Designing a minibinder for a SHOCT domain-containing protein

Target, a SHOCT domain-containing protein from Bacillota: MFYEIEGIGTIPPMSFEDDQLVTERKTYPYDQIKDLYITNSAAFSPYAILKVKYDGGVDSVPFNRHRLKVVKHAIKEWRLLQTNKEKKQPTDLDPYQQIKELKELLDMDAITQEEYDKKKKELLDL

Starting binder: SPEEDDRIVRTIAERLAPMGEDGTNEINLMIATVMAGLAKAPHDPELLRAKTILDRAFIGVLRLQDEAEARQ

Backbone model:
């Protein structure tokens, strides 16, 4: 996966990369993350908080609330990666489901048309 | 001054962090209030300064709360 969450004002950016979450504070390899969840998502709050649970504790990473849906999808993808790693891969054999999920992200403006077309082509081996 | 701003940031973070969720709700409300002011006066230097201070204090609250949880 690759999702960039832009910074806002003093709040720094973060990125969900193929195998790690990159923040200003530190980089968390997905294999070292025990849980990811969101708090402080009330409608009046300008920021949401990503909680990163790892062996040393729980870190709070604030982010732009307007990217809440993208971060929720990134957490779901991270959970699938952990489940597939524990099982025999690939349960990714259902490219139709992956394209449906990409379409949902496009419909929510979480990704661009260009990003959607590129990823769809990859999933269909075109 | 930068030193005065640093002191204000630290004071706010140290007051609100022990309040848990009530503390984070309080600073979120302060930030939302300043953002409403900036919507009407986007170039107001005192509102821009207040926004920066409150954002820094919000980060400070989160860090102090994370540190406190790590000690438990």
């Amino acid at each position: 996966m690759f999702y960039e969450i832009e910074g806002i004002g003093t709040i720094p950016p973060m990125s969900f990369e193929d195998d790690q979450l990159v923040t200003e504070r530190k980089t968390y390899p997905y294999d070292q993350i025990k849980d990811l969840y969101i708090t402080n998502s009330a409608a009046f709050s300008p920021y949401a908080i990503l909680k990163v649970k790892y062996d040393g504790g729980v870190d709070s990473v604030p982010f732009n609330r307007h990217r809440l849906k993208v971060v929720k999808h990134a957490i779901k993808e991270w959970r699938l990666l952990q489940t597939n790693k524990e099982k025999k891969q690939p349960t990714d054999l259902d490219p139709y489901q992956q394209i449906k999920e990409l379409k949902e992200l496009l419909d929510m403006d979480a990704i661009t048309q260009e990003e959607y077309d590129k990823k769809k082509k990859e999933l269909l081996d075109l | 001054s930068p030193e005065e701003d640093d002191r204000i940031v630290r004071t706010i973070a140290e007051r609100l962090a022990p309040m848990g969720e009530d503390g984070t709700n309080e600073i979120n409300l302060m930030i939302a209030t300043v953002m409403a002011g900036l919507a009407k006066a986007p170039h107001d230097p005192e509102l821009l300064r207040a926004k920066t201070i409150l954002d820094r204090a919000f980060i400070g609250v989160l860090r102090l709360q994370d540190e406190a949880e790590a000690r438990q």

All structures and binding effects here are computed predictions, not experimental measurements.

1. Binder T24, on helix 2, only grazes target N40. What is the binding outcome of T24I? Result: Predicted binding improves, and this candidate becomes the baseline. I24 brushes target N40 and I49. A more hydrophobic side chain may suit the spot, though such light contacts explain little.

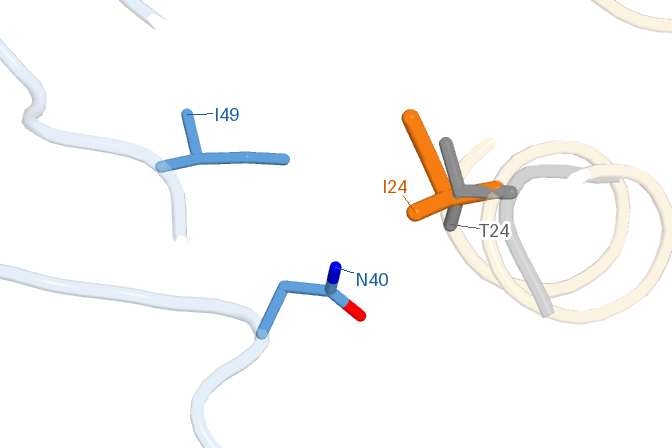
T24I beside target N40 and I49, with the old side chain gray, the new one orange and target residues blue. Here and below, any dashes link polar atoms that lie close in one sampled model; the text goes by what most predictions agree on, which may be fewer bonds.

2. Binder I27, on helix 2, makes no lasting contact with the target. How does I27V change affinity? Result: Predicted affinity is about the same, so the baseline stays. Valine also stays clear of the target, which probably explains the tolerance.

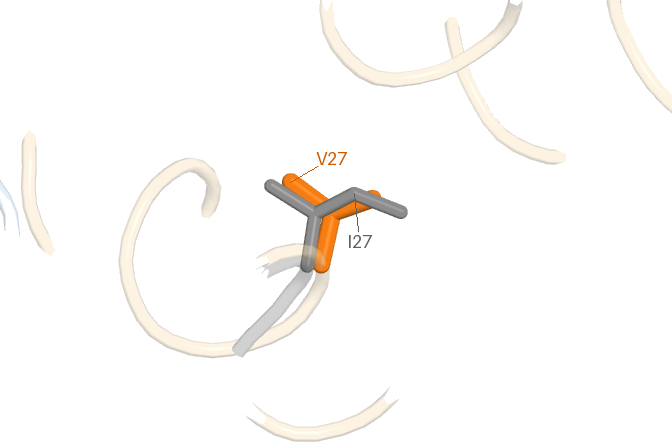
I27V, with no target residue near enough to show.

3. On binder helix 3, F58 rests against target Y47, I49 and P62, while E69 skims target V58. What does F58D+E69I do to binding strength? Result: Predicted strength falls sharply, and the pair is dropped. The binder can no longer be placed reliably. Putting a charge into a hydrophobic patch is the likelier culprit, but the changes are not separated.

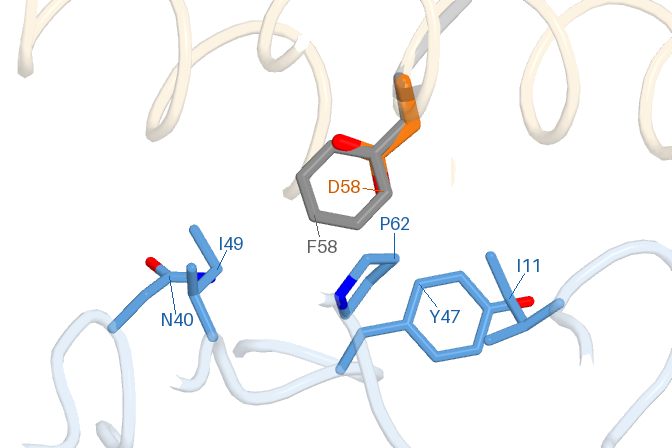
F58D laid onto the earlier pose, among target I11, Y47, I49 and P62.

4. Binder F58 covers that hydrophobic patch, while D66, further along helix 3, sits against target D59, a like charge, and hydrogen-bonds to the side chain and backbone of target S60. Where does F58K+D66Q land relative to the baseline? Result: Far below it in predicted binding. No dependable bound arrangement emerges. Losing the aromatic ring, the carboxylate or both could be responsible.

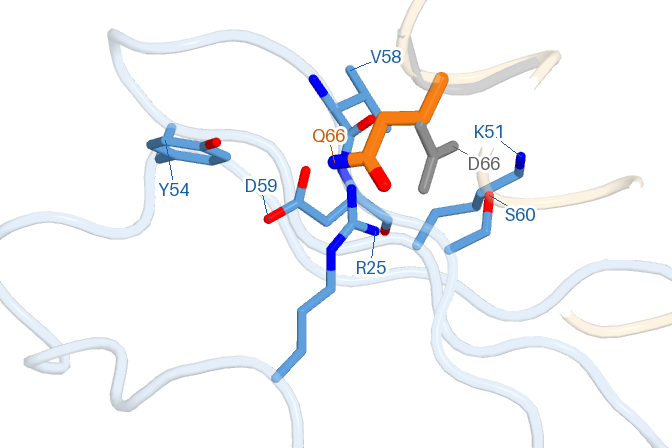
D66Q laid onto the earlier pose, near target R25, D59 and S60.

5. Binder N25, on helix 2, lightly touches target N40 and F44, and binder L62, on helix 3, nestles against target I49, S60 and P62. How does binding fare with N25S+L62S? Result: Predicted binding is badly impaired. The binder's placement becomes uncertain. Small, polar serine probably cannot replace leucine's packing against the target's strands, although N25S may contribute.

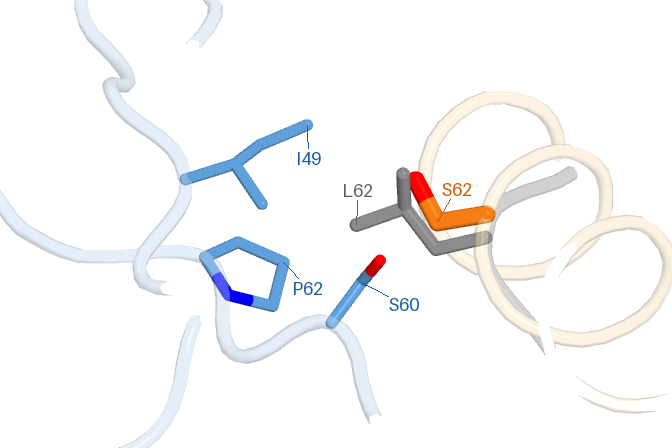
L62S facing target I49, S60 and P62.

6. Binder F58 lies on target Y47, I49 and P62. How does F58W, which keeps it aromatic, affect affinity? Result: It greatly lowers predicted affinity. No convincing complex is modelled, suggesting that a site that fits phenylalanine cannot accommodate the larger indole ring.

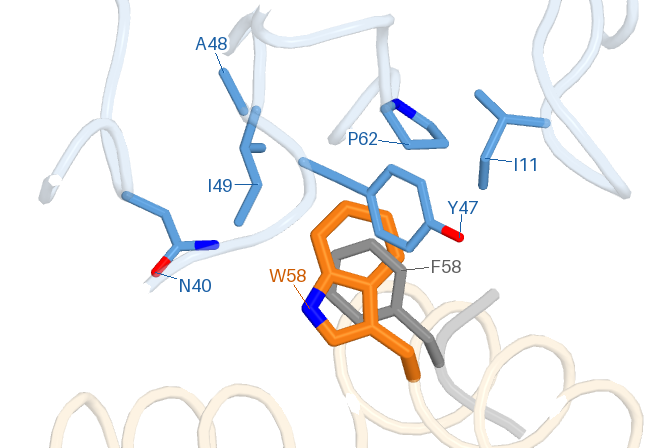
F58W among target I11, Y47, I49 and P62.

7. On binder helix 2, I31 contacts target P46 and Y47, and M35 contacts target P46. What is the impact of I31L+M35Q on binding strength? Result: Predicted strength is essentially unaffected, and neither change is kept. Both new side chains retain the old partners, so this patch seems to accept some variety in shape and polarity.

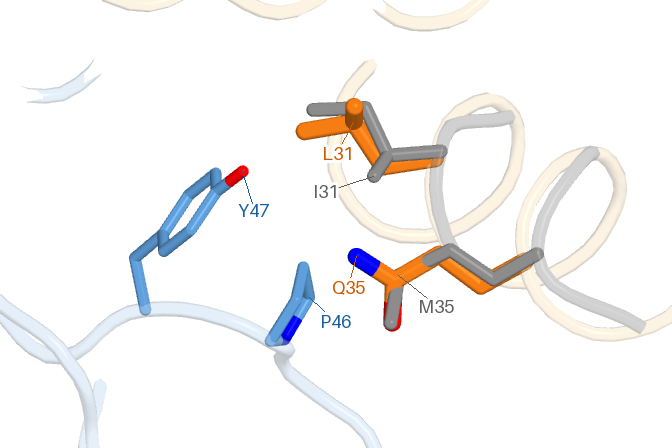
I31L+M35Q against target P46 and Y47.

8. Binder N28, on helix 2, hydrogen-bonds to target N40 and leans on S45 and P46. Where does N28Y land? Result: On par with the baseline in predicted binding, so it is not adopted. Y28 bonds to the backbone of target N40 and contacts N40, F44, S45 and Y47, while binder F58 gains target I11. The broader contact may merely compensate for what asparagine provided.

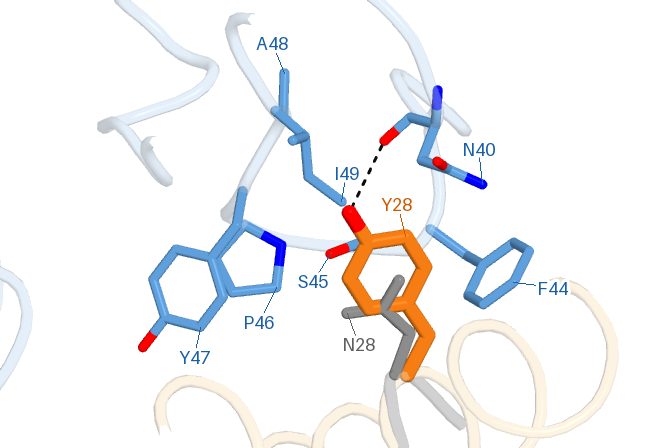
N28Y beside target N40, F44, S45 and Y47.

9. Binder N28 meets target N40, S45 and P46, and binder I59, on helix 3, touches target I11. What happens to binding with N28H+I59Y? Result: It is predicted to be severely impaired. H28 contacts target F44 and hydrogen-bonds to S45 instead of N40. Y59 trades target I11 for P12 and P62, and binder D55 loses target T10. The bulky tyrosine may displace helix 3, but neither change can be blamed alone.

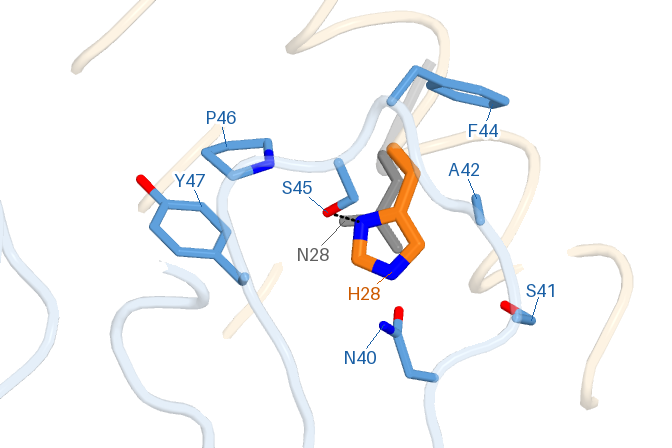
N28H near target N40, F44 and S45.

10. Binder E69 makes only glancing contact with target V58. How does the charge reversal E69K change affinity? Result: Predicted affinity hardly moves, and the baseline stands. The new lysine sits near the target's positive K51, but this position is probably too peripheral for repulsion to matter.

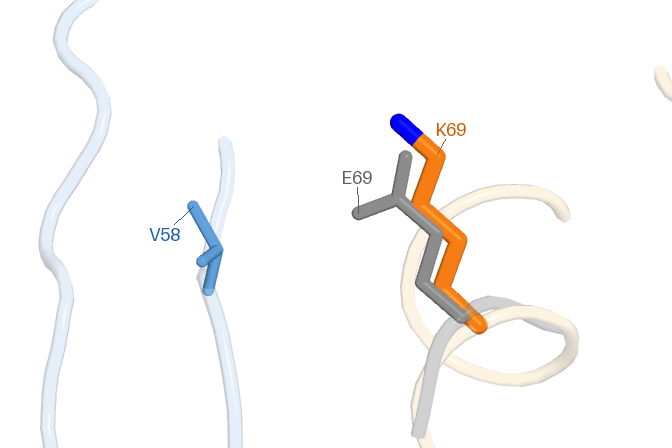
E69K beside target V58.

11. Binder D55, on helix 3, presses on target T10 and Y47 and hydrogen-bonds to the latter. What does D55A do to binding strength? Result: Modelled strength is about the same, and D55 stays. Alanine touches both partners without the hydrogen bond. Binder K51 also loses its bond to target Y47, and binder M35 loses target P46, so these interactions appear dispensable.

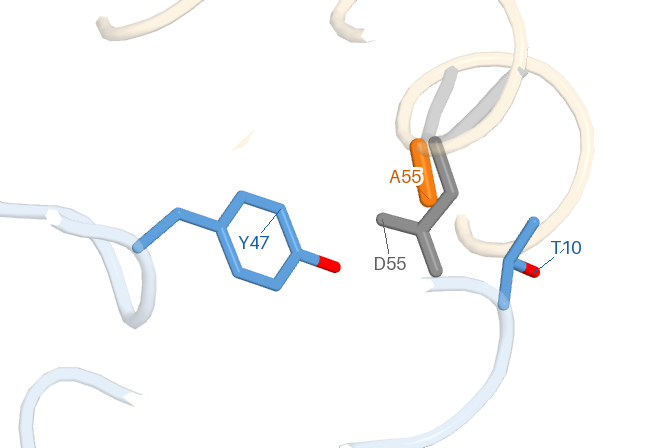
D55A against target T10 and Y47.

12. Binder D66 lies against target D59 and hydrogen-bonds to target S60. Where does D66H stand against the baseline? Result: Far below it in predicted binding. The candidate finds no trustworthy position on the target. Histidine probably cannot reproduce the compact carboxylate's hydrogen bonding.

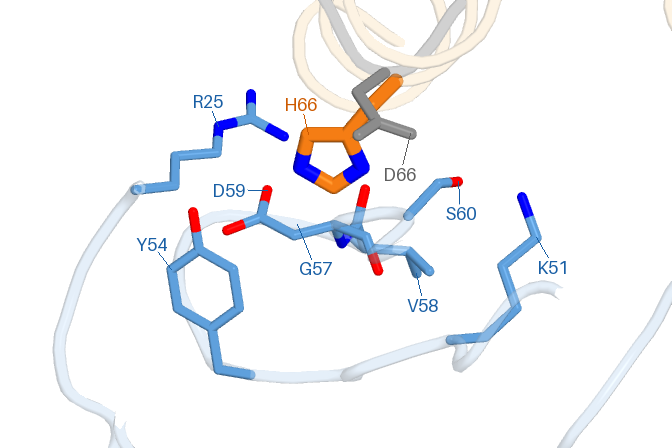
D66H laid onto the earlier pose, near target R25, D59 and S60.

13. D66G removes the binder side chain that meets target D59 and S60. What is the binding outcome? Result: Predicted binding is greatly impaired. G66 holds no persistent target contact, and binder D55 loses target T10. Bulk cannot be the problem here, which points to the missing hydrogen bonds, though glycine may also loosen the helix.

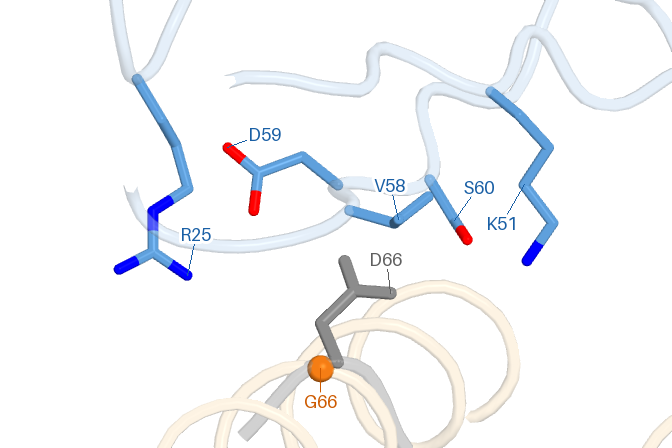
D66G near target R25, D59 and S60.

14. On binder helix 2, E26 has no regular target partner, while N28 bonds to target N40 and touches S45 and P46. How does E26I+N28L change affinity? Result: It raises predicted affinity, and both changes join T24I in the baseline. L28 settles against target N40 and Y47, binder N25 now hydrogen-bonds to target N40, and binder F58 reaches target I11. I26 stays off the target. Leucine plausibly adds hydrophobic packing while N25 takes over the polar role, but the credit belongs to the pair.

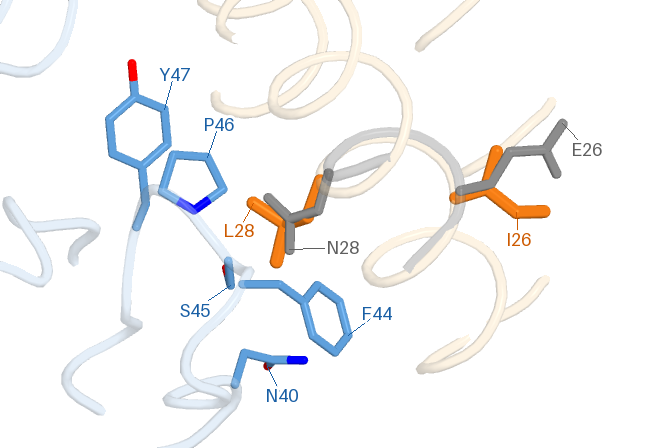
E26I+N28L, with target N40, S45, P46 and Y47.

15. In the new baseline, binder D66 forms a salt bridge with target R25 alongside its contacts with target D59 and S60. What impact does D66H have now? Result: Predicted binding strength again drops steeply. H66 touches target R25 and D59 and hydrogen-bonds to R25 and the S60 backbone. Binder I24 gains packing with target I49, while binder R63 leaves target R25. The lost salt bridge and bond to the S60 side chain probably outweigh any gains.

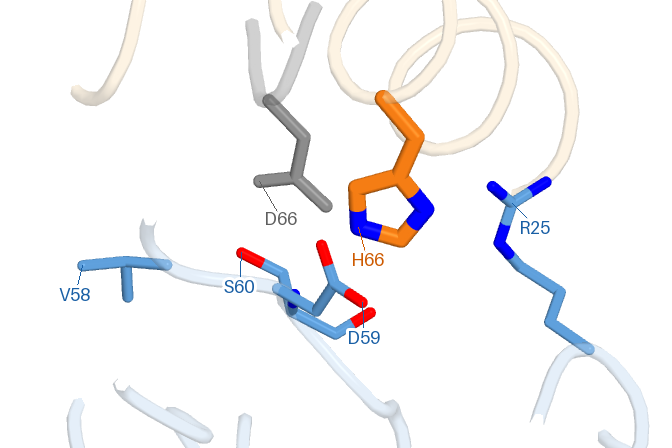
D66H among target R25, V58, D59 and S60.

16. Binder L28 sits against target N40 and Y47. Where does L28W land? Result: Below the baseline in predicted binding. W28 spreads across target S41, A42, F44, S45, Y47 and I49, and binder L62 gains target I49. However, binder N25 loses its bond to target N40 and binder I59 loses target T10, so the large ring may disturb the surrounding fit.

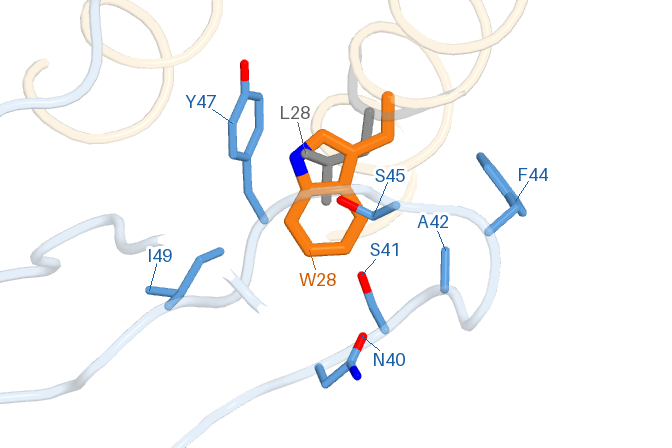
L28W among target N40, F44, S45, Y47 and I49.

17. Binder D66 engages target R25, D59 and S60. How does binding fare with D66F? Result: It is predicted to be much weaker. F66 lies against target R25, K26 and D59. Binder E21 gains a salt bridge to target K51, binder A32 replaces L29 on target F44, and binder L62 loses target S60. These rearrangements apparently cannot make up for aspartate's polar bonds.

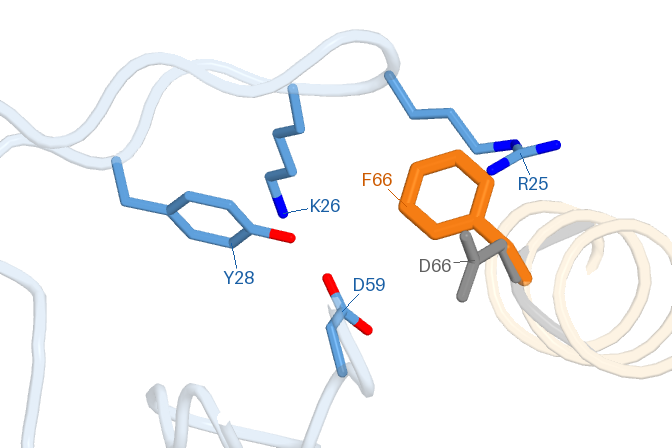
D66F, with the old binder laid onto the new pose, near target R25, K26, Y28 and D59.

18. Binder L29, on helix 2, rests on target F44. How does L29E change affinity? Result: Predicted affinity is roughly unchanged, so the baseline stays. E29 still touches target F44, perhaps through its methylene groups. Binder E21 gains a hydrogen bond to target N40, binder I24 and L62 gain packing with target I49, and binder R63 loses its packing against target R25.

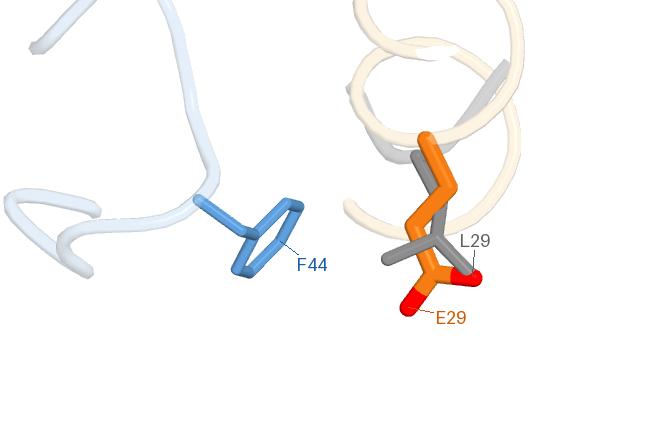
L29E against target F44.

The best design carries T24I+E26I+N28L and is predicted to bind far better than the start, with a confidently modelled interface: SPEEDDRIVRTIAERLAPMGEDGINIILLMIATVMAGLAKAPHDPELLRAKTILDRAFIGVLRLQDEAEARQ

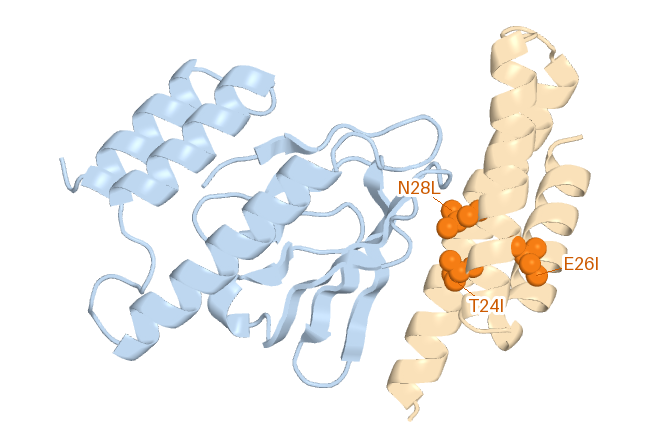
The final complex, with the target pale blue, the binder pale orange and the side chains from T24I+E26I+N28L as orange spheres.

The predictions favor two anchors on binder helix 3. One is phenylalanine at 58, against target I11, Y47, I49 and P62, where even tryptophan fares badly. The other is aspartate at 66, pairing with target R25 and hydrogen-bonding to S60, where every replacement tried comes with a large predicted loss. Aliphatic binder residues I59 and L62 also look worth keeping, although they are changed only in pairs.

On binder helix 2, the predictions favor medium-sized hydrophobic residues: I24, and L28 together with I26, with N25 bonding to target N40. Binder positions 27, 29, 31, 35, 55 and 69 tolerate the changes tried. The predictions argue against charge or extra bulk at 58, losing the carboxylate at 66, and tryptophan at 28, where touching more of the target still gives weaker modelled binding.